# Antibody Fv mutations against a Flavobacteriaceae bacterium thioesterase

Target thioesterase (residues unprefixed): MVEFQNKTKLRVRYGETDQMGIVHHSEYINYLEIARIEYLRIRGMSYQELENQGYGLPVVSIDIDYKKPAKYDDELTLFTSLIETGRCKLLFETVIKNKEGDLVCRAKVTLVCVKLNLFKPTALPDFLLSLIQ

Starting Fv (heavy chain H:, light chain L:, each numbered sequentially): VH: DVQLQESGPSLVKPSQTLSLTCSVTGDSVERGIWSWIRKFPGNRLEYMGYVDFWGDAYYNPSLKSRISITRDTSKNQYYLDLNSVTTEDTATYYCANYVLSYWGQGTLVTVSA VL: DIVLTQSPATLSVTPGNSVSLSCRASQSVRQLLHWYQQKSHESPRLLIKFGAILASGIPSRFSGSGSGTDFTLSINSVETEDFGMYFCQQGNKLPVTFGGGTKLEIK

Structure prediction before any mutation:
Amino acid sequence: MVEFQNKTKLRVRYGETDQMGIVHHSEYINYLEIARIEYLRIRGMSYQELENQGYGLPVVSIDIDYKKPAKYDDELTLFTSLIETGRCKLLFETVIKNKEGDLVCRAKVTLVCVKLNLFKPTALPDFLLSLIQ
Amino acid sequence: DVQLQESGPSLVKPSQTLSLTCSVTGDSVERGIWSWIRKFPGNRLEYMGYVDFWGDAYYNPSLKSRISITRDTSKNQYYLDLNSVTTEDTATYYCANYVLSYWGQGTLVTVSA
Amino acid sequence: DIVLTQSPATLSVTPGNSVSLSCRASQSVRQLLHWYQQKSHESPRLLIKFGAILASGIPSRFSGSGSGTDFTLSINSVETEDFGMYFCQQGNKLPVTFGGGTKLEIK
Repeated sequence: MVEFQNKTKLRVRYGETDQMGIVHHSEYINYLEIARIEYLRIRGMSYQELENQGYGLPVVSIDIDYKKPAKYDDELTLFTSLIETGRCKLLFETVIKNKEGDLVCRAKVTLVCVKLNLFKPTALPDFLLSLIQ
Repeated sequence: DVQLQESGPSLVKPSQTLSLTCSVTGDSVERGIWSWIRKFPGNRLEYMGYVDFWGDAYYNPSLKSRISITRDTSKNQYYLDLNSVTTEDTATYYCANYVLSYWGQGTLVTVSA
Repeated sequence: DIVLTQSPATLSVTPGNSVSLSCRASQSVRQLLHWYQQKSHESPRLLIKFGAILASGIPSRFSGSGSGTDFTLSINSVETEDFGMYFCQQGNKLPVTFGGGTKLEIK
């Protein structure tokens, strides 16, 4: 098993920005979602496959620090690590940098594992533990 | 759809360097971790190594310092170099993604005088 | 290195019958055990991942079970296109290793 920080690239689209071409603070939530979905996909499990197994990972909290604005057409790199694993919970940290290497945003996202048919917290299934550890 | 395609020589002489290219379409080499695997005559598969998001590589210890895996993100390609080959390096060489869910078609490389 | 031992080495079956293939690991691989099919002149094709999860596009007649050191690939009602080589692969410890394969052939 190989432990590594995930790297995801995206380019800011016009529709993600306000009248001054600055990314609206709410769009960072979408970037964080991309980051954690890609974290699982590279390790062999898409979100759809997880759901087909009867599990979901809803967000229960987000802690975001906005450091520097991003603009239309900026290239952003999302660096994502799993910094804590509980019985039912995952804590992701995502650091967002621009192409110059400036820190744009830092966030911590807490997810809870649920069984989709009941929408109840459940222990992380063994296949998920195996792919993230 | 992600597609991987191996290219390079099919015949290499002993003591030379075997050099292969994997061309990736449908995904970005920069955003992934990419592997090389080979299959010997007799159906034995050997994982050779990978190159990661940072351009750093892991190599199977069985290949020691003979192997190099590199990438060129501007061409969306990654490469295998295997030095000082012998006839025992005759195999079909595959490129694949990290979790081995996408494989190239494979290229047979024969090492012979 | 983790050694994966597949048995039997060759399995002859009449189409329509069901078979099970074994893969045993020299130490626990938890659920990081995957199964591949390889037909003549083709690349390996992922069938089952994480011991039991069917890969995309794979027919439901394929299934997997096991955890730790003992894993089974099952094919219910073998079809003519199923003949070929089957490999298990562990991803729990580097280097990644493969089993020696089971050849599934027509009886």

All structures and all gains, losses and neutral effects described here are computed, not measured.

## Step 1: H:E30K/H:Y98L/L:I53T

H:Glu30 in CDR-H1 forms a salt bridge with Lys9, H:Tyr98 in CDR-H3 rests against Phe4, and L:Ile53 in CDR-L2 contacts Gln53 and Phe127. Predicted binding is greatly reduced, so the starting design remains the running best. The variant cannot be placed reliably on the target. Charge repulsion from Lys9 and lost nonpolar surface are plausible causes.

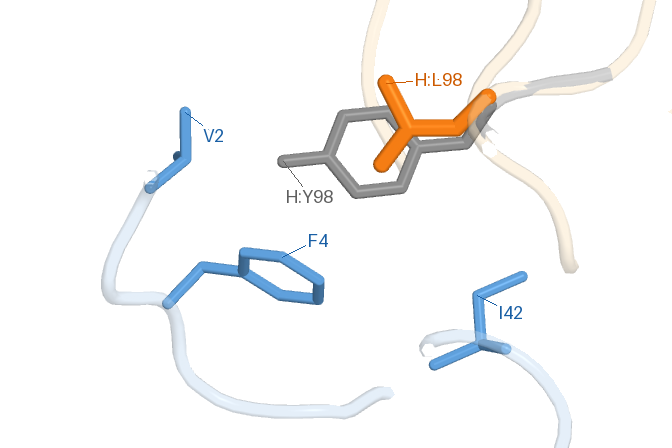
H:Y98L near Val2, Phe4 and Ile42, overlaid on the earlier pose, with the old side chain gray, the new one orange and target residues blue. In every panel, a dashed line is a polar contact in that particular model; the discussion ignores those that don't recur across predictions.

## Step 2: H:F53D/L:K49R/L:L94V

H:Phe53 in CDR-H2 lies against Phe4, Asn6, Lys7 and Ile42. Framework L:Lys49 pairs with Glu49 and hydrogen-bonds to the Gly44 backbone, while L:Leu94 in CDR-L3 touches Val2. This is a much poorer predicted binder, with no dependable binding geometry. Burying aspartate beside Phe4 and Ile42 may be costly.

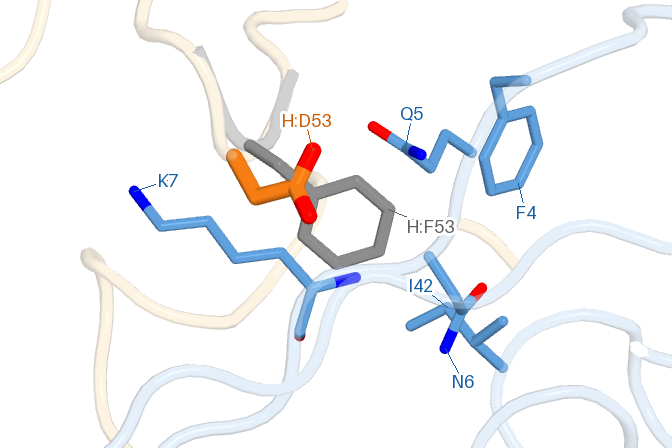
H:F53D near Phe4, Asn6, Lys7 and Ile42, overlaid on the earlier pose.

## Step 3: H:I33V/H:V99F/L:F50V

H:Ile33 in CDR-H1 contacts Phe4, H:Val99 in CDR-H3 meets Arg43 and Gly44, and L:Phe50 in CDR-L2 covers Gly44, Met45 and Leu131. The set is predicted to diminish binding sharply. The complex becomes uncertain, perhaps because phenylalanine crowds the Gly44 backbone while L:Val50 leaves a gap.

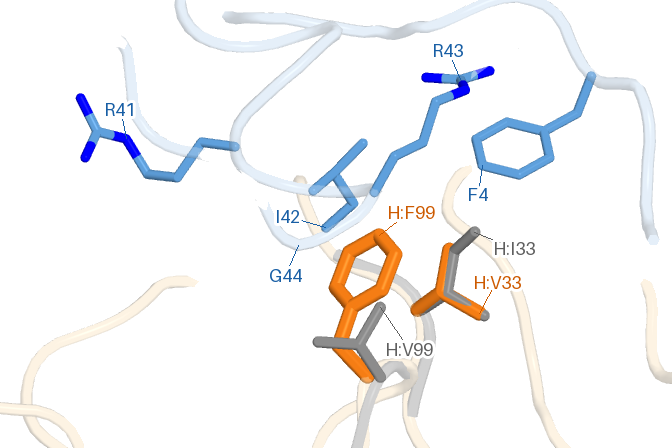
H:V99F/H:I33V near Phe4, Ile42, Arg43 and Gly44, overlaid on the earlier pose.

## Step 4: H:I33F/H:F53D/L:L32Q

H:Ile33 and H:Phe53 share Phe4, and L:Leu32 in CDR-L1 leans on Ser130. Predicted binding is again greatly reduced, and no clear pose emerges. The recurrence of H:F53D casts suspicion on aspartate there, although it is never tested alone.

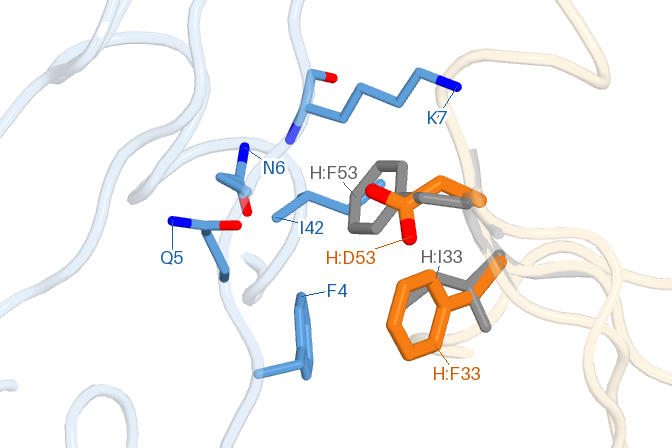
H:F53D/H:I33F near Phe4, Asn6, Lys7 and Ile42, overlaid on the earlier pose.

## Step 5: H:E30D/H:Y98S/L:R30M/L:L32I

H:Glu30 pairs with Lys9, H:Tyr98 contacts Phe4, and CDR-L1 residues L:Arg30 and L:Leu32 both touch Ser130. The result is a far poorer predicted binder whose placement is unresolved. Aspartate keeps the charge but may fall short of Lys9, and serine offers Phe4 little surface.

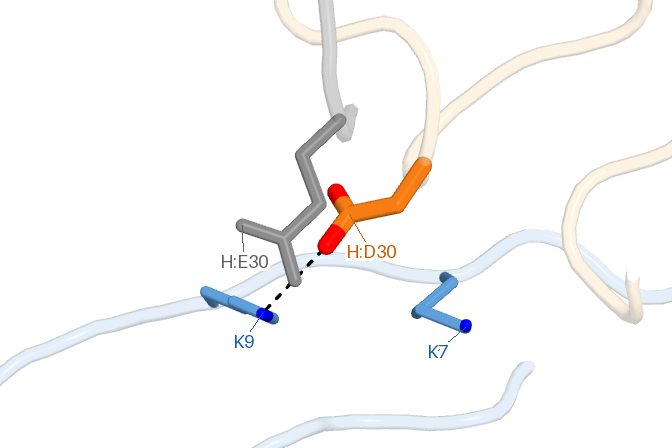
H:E30D beside Lys7 and Lys9.

## Step 6: H:E30I/H:Y98T/H:V99I

H:Glu30 supplies the Lys9 salt bridge, while H:Tyr98 and H:Val99 meet Phe4 and the Arg43–Gly44 segment, respectively. These mutations are predicted to diminish binding severely. Without a trustworthy complex, the loss of both an acid and an aromatic ring is only a likely explanation.

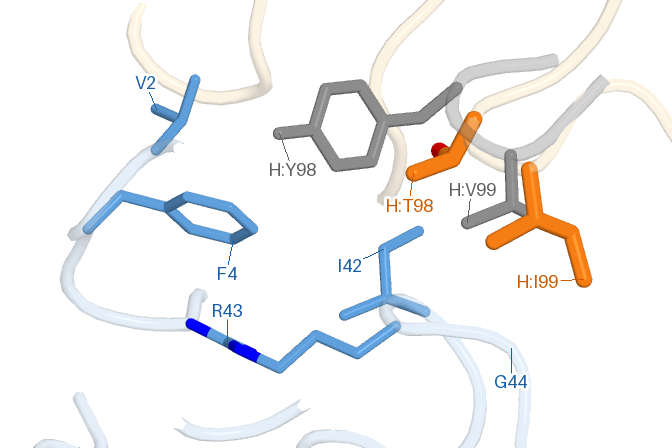
H:V99I/H:Y98T near Phe4, Arg43 and Gly44, overlaid on the earlier pose.

## Step 7: H:V99Y/L:L32Y/L:F50M

H:Val99 and L:Phe50 both touch Gly44, with the latter also reaching Met45 and Leu131, and L:Leu32 contacts Ser130. Predicted binding is heavily reduced, and the Fv finds no convincing position. The tyrosines may be too large for such close approaches to the target.

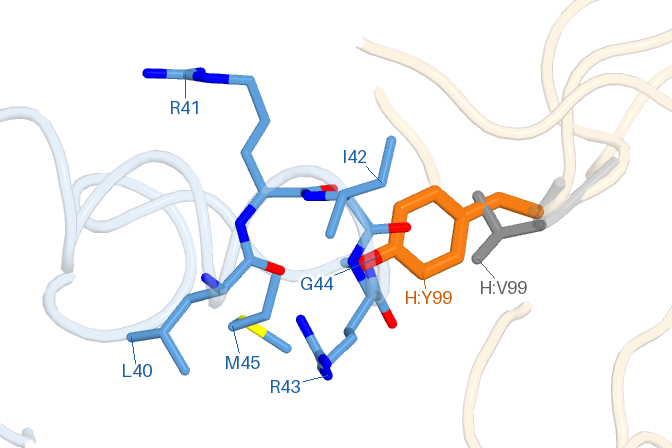
H:V99Y near Ile42, Arg43, Gly44 and Met45, overlaid on the earlier pose.

## Step 8: H:Y50M/L:R30Y/L:K93F

H:Tyr50 in CDR-H2 grazes Val2, L:Arg30 contacts Ser130, and L:Lys93 in CDR-L3 brushes Met1. This variant is a much poorer predicted binder and cannot be positioned with confidence. The modest original contacts do not explain so large a loss.

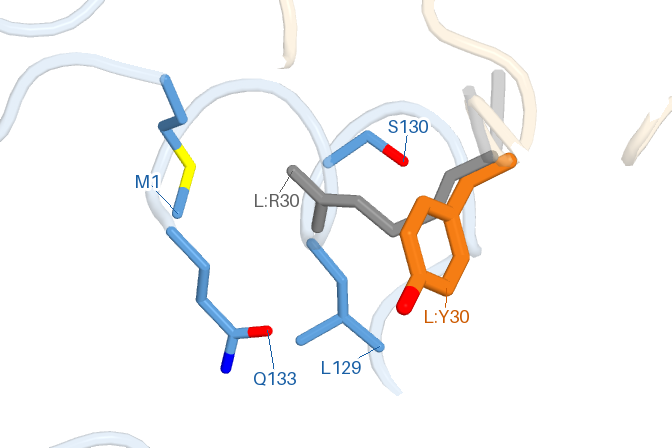
L:R30Y near Met1, Ser130 and Gln133, overlaid on the earlier pose.

## Step 9: H:F53Y/L:Q31R/L:I53V/L:G91Q

H:Phe53 occupies the Phe4–Ile42 patch. L:Gln31 in CDR-L1 contacts Asp126 and Phe127, hydrogen-bonding to the latter's backbone. L:Ile53 meets Gln53 and Phe127, and L:Gly91 in CDR-L3 skims Met1. Predicted binding is greatly reduced, leaving the starting design as the running best. No reliable complex results, possibly because the larger side chains crowd the interface.

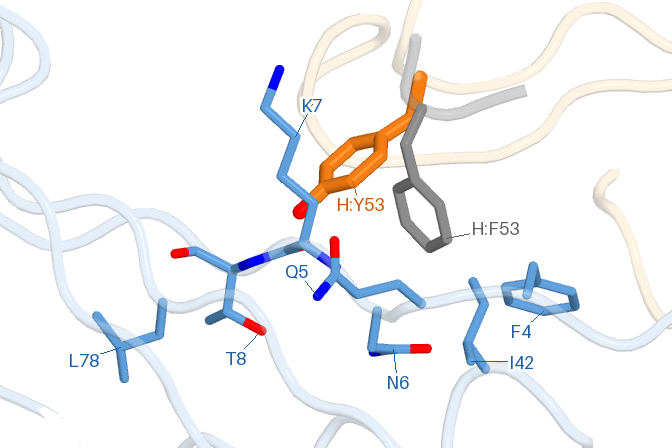
H:F53Y near Phe4, Asn6, Lys7 and Ile42, overlaid on the earlier pose.

## Step 10: H:I33V/L:Q31A/L:L54R

H:Ile33 touches Phe4, L:Gln31 engages Asp126 and Phe127, and L:Leu54 in CDR-L2 makes no lasting target contact. Together the mutations are predicted to boost binding, and all carry forward into a new running best.

H:Val33 reaches both Phe4 and Ile42. L:Ala31 still touches Asp126 and Phe127, trading the Phe127 hydrogen bond for one from its own backbone to Ser130. L:Arg54 makes no steady contact. H:Tyr50 and H:Asp52 join in around Phe4, and H:Trp54 bonds to the Gln5 backbone, although H:Arg31 loses Lys9. Smaller side chains may let the Fv seat more closely. H:I33V also appears in step 3, so its companions probably drive that loss.

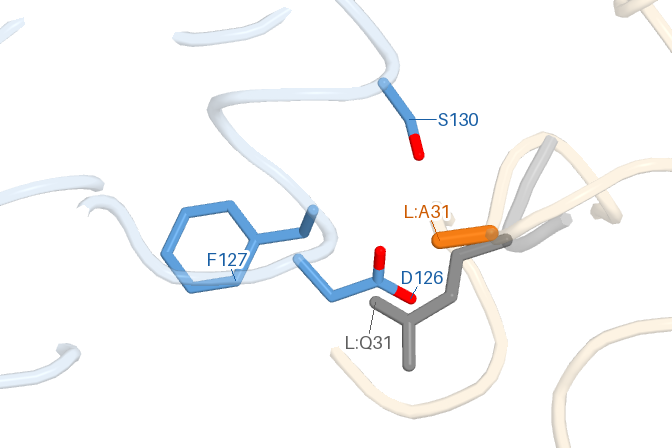
L:Q31A beside Asp126, Phe127 and Ser130.

## Step 11: H:R31T/H:F53M/H:V99A/L:L32A

H:Arg31 in CDR-H1 now has no steady partner. H:Phe53 contacts Phe4, Asn6, Lys7 and Ile42, with a backbone hydrogen bond to Lys7. H:Val99 meets Arg43 and Gly44, and L:Leu32 meets Ser130. Predicted binding is improved, and this variant becomes the running best.

H:Thr31 settles against Lys7 and Lys9, H:Met53 keeps the old contacts except Phe4, and the alanines touch the target only lightly. H:Glu30 gains a salt bridge with Lys7, L:Arg30 hydrogen-bonds to Gln133, and L:Phe50 reaches Ser130. Packing is lost between H:Glu30 and Lys9, H:Val33 and Ile42, and H:Tyr50 and Phe4. Removing a positive charge near the lysines and relieving crowding may both help.

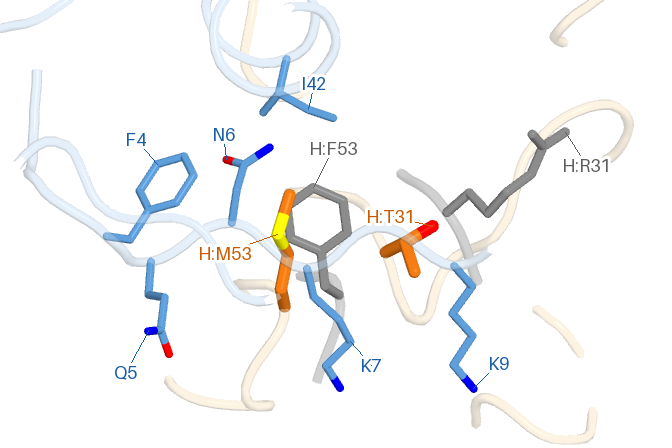
H:F53M/H:R31T near Phe4, Asn6, Lys7, Lys9 and Ile42.

## Step 12: H:M53Y/L:A31Q/L:G91Q

H:Met53 contacts Asn6, Lys7 and Ile42, L:Ala31 sits against Asp126 and Phe127, and L:Gly91 now shares a backbone hydrogen bond with Met1. This is a poorer predicted binder, so the step 11 design stays the running best.

H:Tyr53 adds Phe4, Gln5 and a hydrogen bond to Asn6, and L:Gln31 restores the Phe127 bond. However, the backbone bonds from H:53 to Lys7, L:91 to Met1 and H:Trp54 to Gln5 disappear, as does packing of H:Thr31 on Lys7 and L:Phe50 on Phe127. The added bulk seems to gain local contacts at the expense of overall fit.

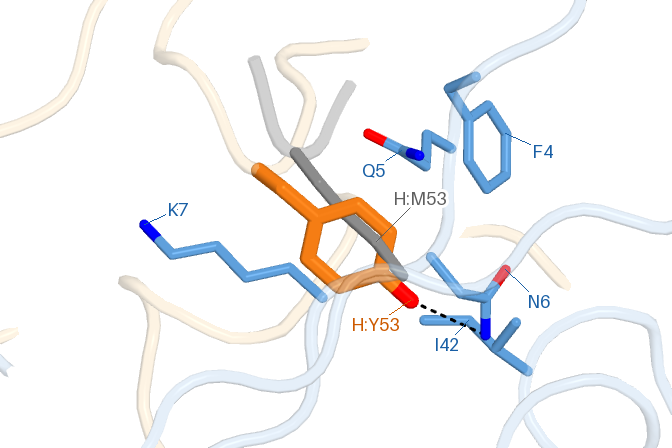
H:M53Y near Phe4, Gln5, Asn6, Lys7 and Ile42.

## Step 13: H:W54Q/L:G91S/L:V96F

H:Trp54 in CDR-H2 lies against Gln5 and Phe79 and hydrogen-bonds to the Gln5 backbone. In CDR-L3, L:Gly91 bonds to Met1, while L:Val96 has no stable target contact. The combination is predicted to boost binding and becomes the running best.

H:Gln54 keeps the Gln5 hydrogen bond without the ring's packing. Neither L:Ser91 nor L:Phe96 holds a target contact, and L:Leu94 leaves Val2. Meanwhile, H:Tyr50 and H:Asp52 close on Phe4, and H:Glu30 packs against Lys9 again. The benefit may therefore come indirectly, through better heavy-chain seating.

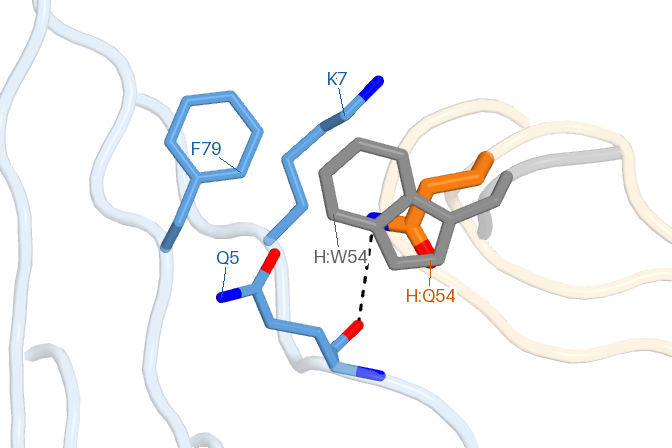
H:W54Q near Gln5, Lys7 and Phe79.

## Step 14: H:D52K/L:F50D/L:I53D/L:N92M

H:Asp52 in CDR-H2 touches Phe4, and L:Phe50 spans Gly44, Met45, Phe127, Ser130 and Leu131. L:Ile53 contacts Gln53 and Phe127, while L:Asn92 in CDR-L3 grazes Met1. Predicted binding is drastically reduced, with no credible pose. The aspartates probably pay heavily for shedding water against the largely nonpolar Met45–Phe127–Leu131 surface.

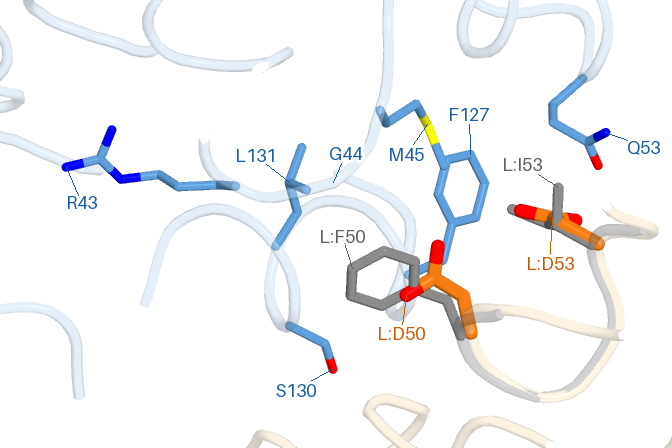
L:F50D/L:I53D near Met45, Gln53, Phe127 and Leu131, overlaid on the earlier pose.

## Step 15: H:V33D/H:A99W/L:R30T

H:Val33 contacts Phe4, H:Ala99 lightly touches Ile42, Arg43 and Gly44, and L:Arg30 hydrogen-bonds to Gln133. The mutations are predicted to diminish binding greatly and are not kept. The pose is uncertain, but a charge against Phe4, tryptophan in a tight space and a side chain too short for Gln133 could each contribute.

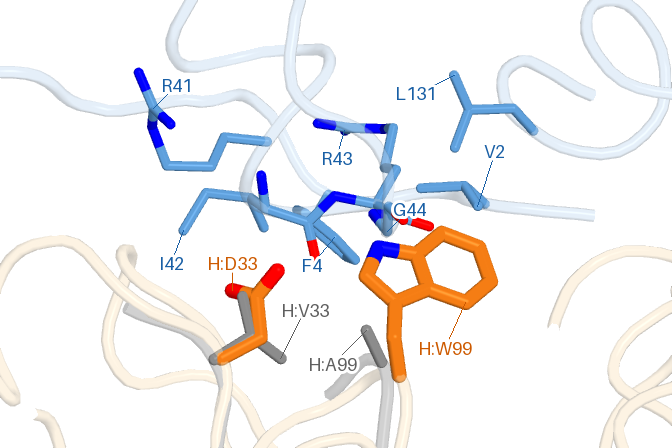
H:A99W/H:V33D near Phe4, Ile42, Arg43 and Gly44, overlaid on the earlier pose.

## The final design and what the target favors

The step 13 design is the best overall, a far better predicted binder than the start, with a confidently modelled interface. It carries H:R31T/H:I33V/H:F53M/H:W54Q/H:V99A and L:Q31A/L:L32A/L:L54R/L:G91S/L:V96F.

Final sequence: VH: DVQLQESGPSLVKPSQTLSLTCSVTGDSVETGVWSWIRKFPGNRLEYMGYVDMQGDAYYNPSLKSRISITRDTSKNQYYLDLNSVTTEDTATYYCANYALSYWGQGTLVTVSA VL: DIVLTQSPATLSVTPGNSVSLSCRASQSVRAALHWYQQKSHESPRLLIKFGAIRASGIPSRFSGSGSGTDFTLSINSVETEDFGMYFCQQSNKLPFTFGGGTKLEIK

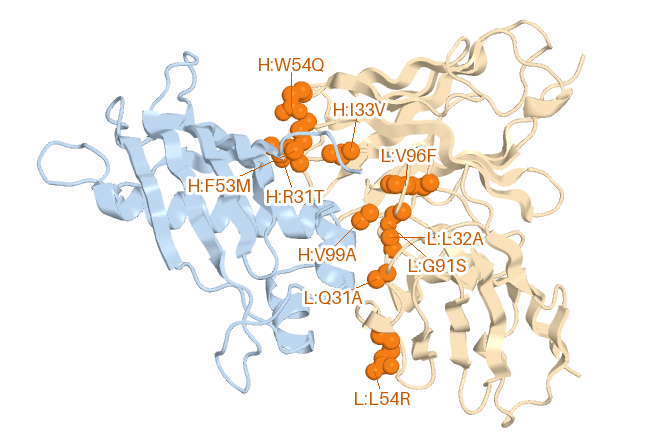
The final complex, with the target pale blue, the binder pale orange and side chains that differ from the start as orange spheres.

Because mutations always come in groups, individual preferences are inferences. The predictions favor nonpolar cover for two patches. Around Phe4 and Ile42, this comes from compact H:Val33, flexible H:Met53 and the rings of H:Tyr50 and H:Tyr98, with H:Asp52 alongside. On the light-chain side, aromatic L:Phe50 covers Met45, Phe127 and Leu131, supported by aliphatic L:Ile53.

Around these patches, the predictions favor matched polar partners: acidic H:Glu30 and neutral H:Thr31 at Lys7 and Lys9, H:Gln54 at the Gln5 backbone, basic L:Lys49 at Glu49 and Gly44, and long L:Arg30 at Gln133. Small residues suit L:31 and L:32, whose backbones bond to Ser130, and H:99 beside Gly44.

The predictions argue against aspartate at H:33, H:53, L:50 or L:53, losing H:Glu30 or the H:Tyr98 ring, tyrosine at H:53, glutamine at L:91, and anything larger than valine at H:99.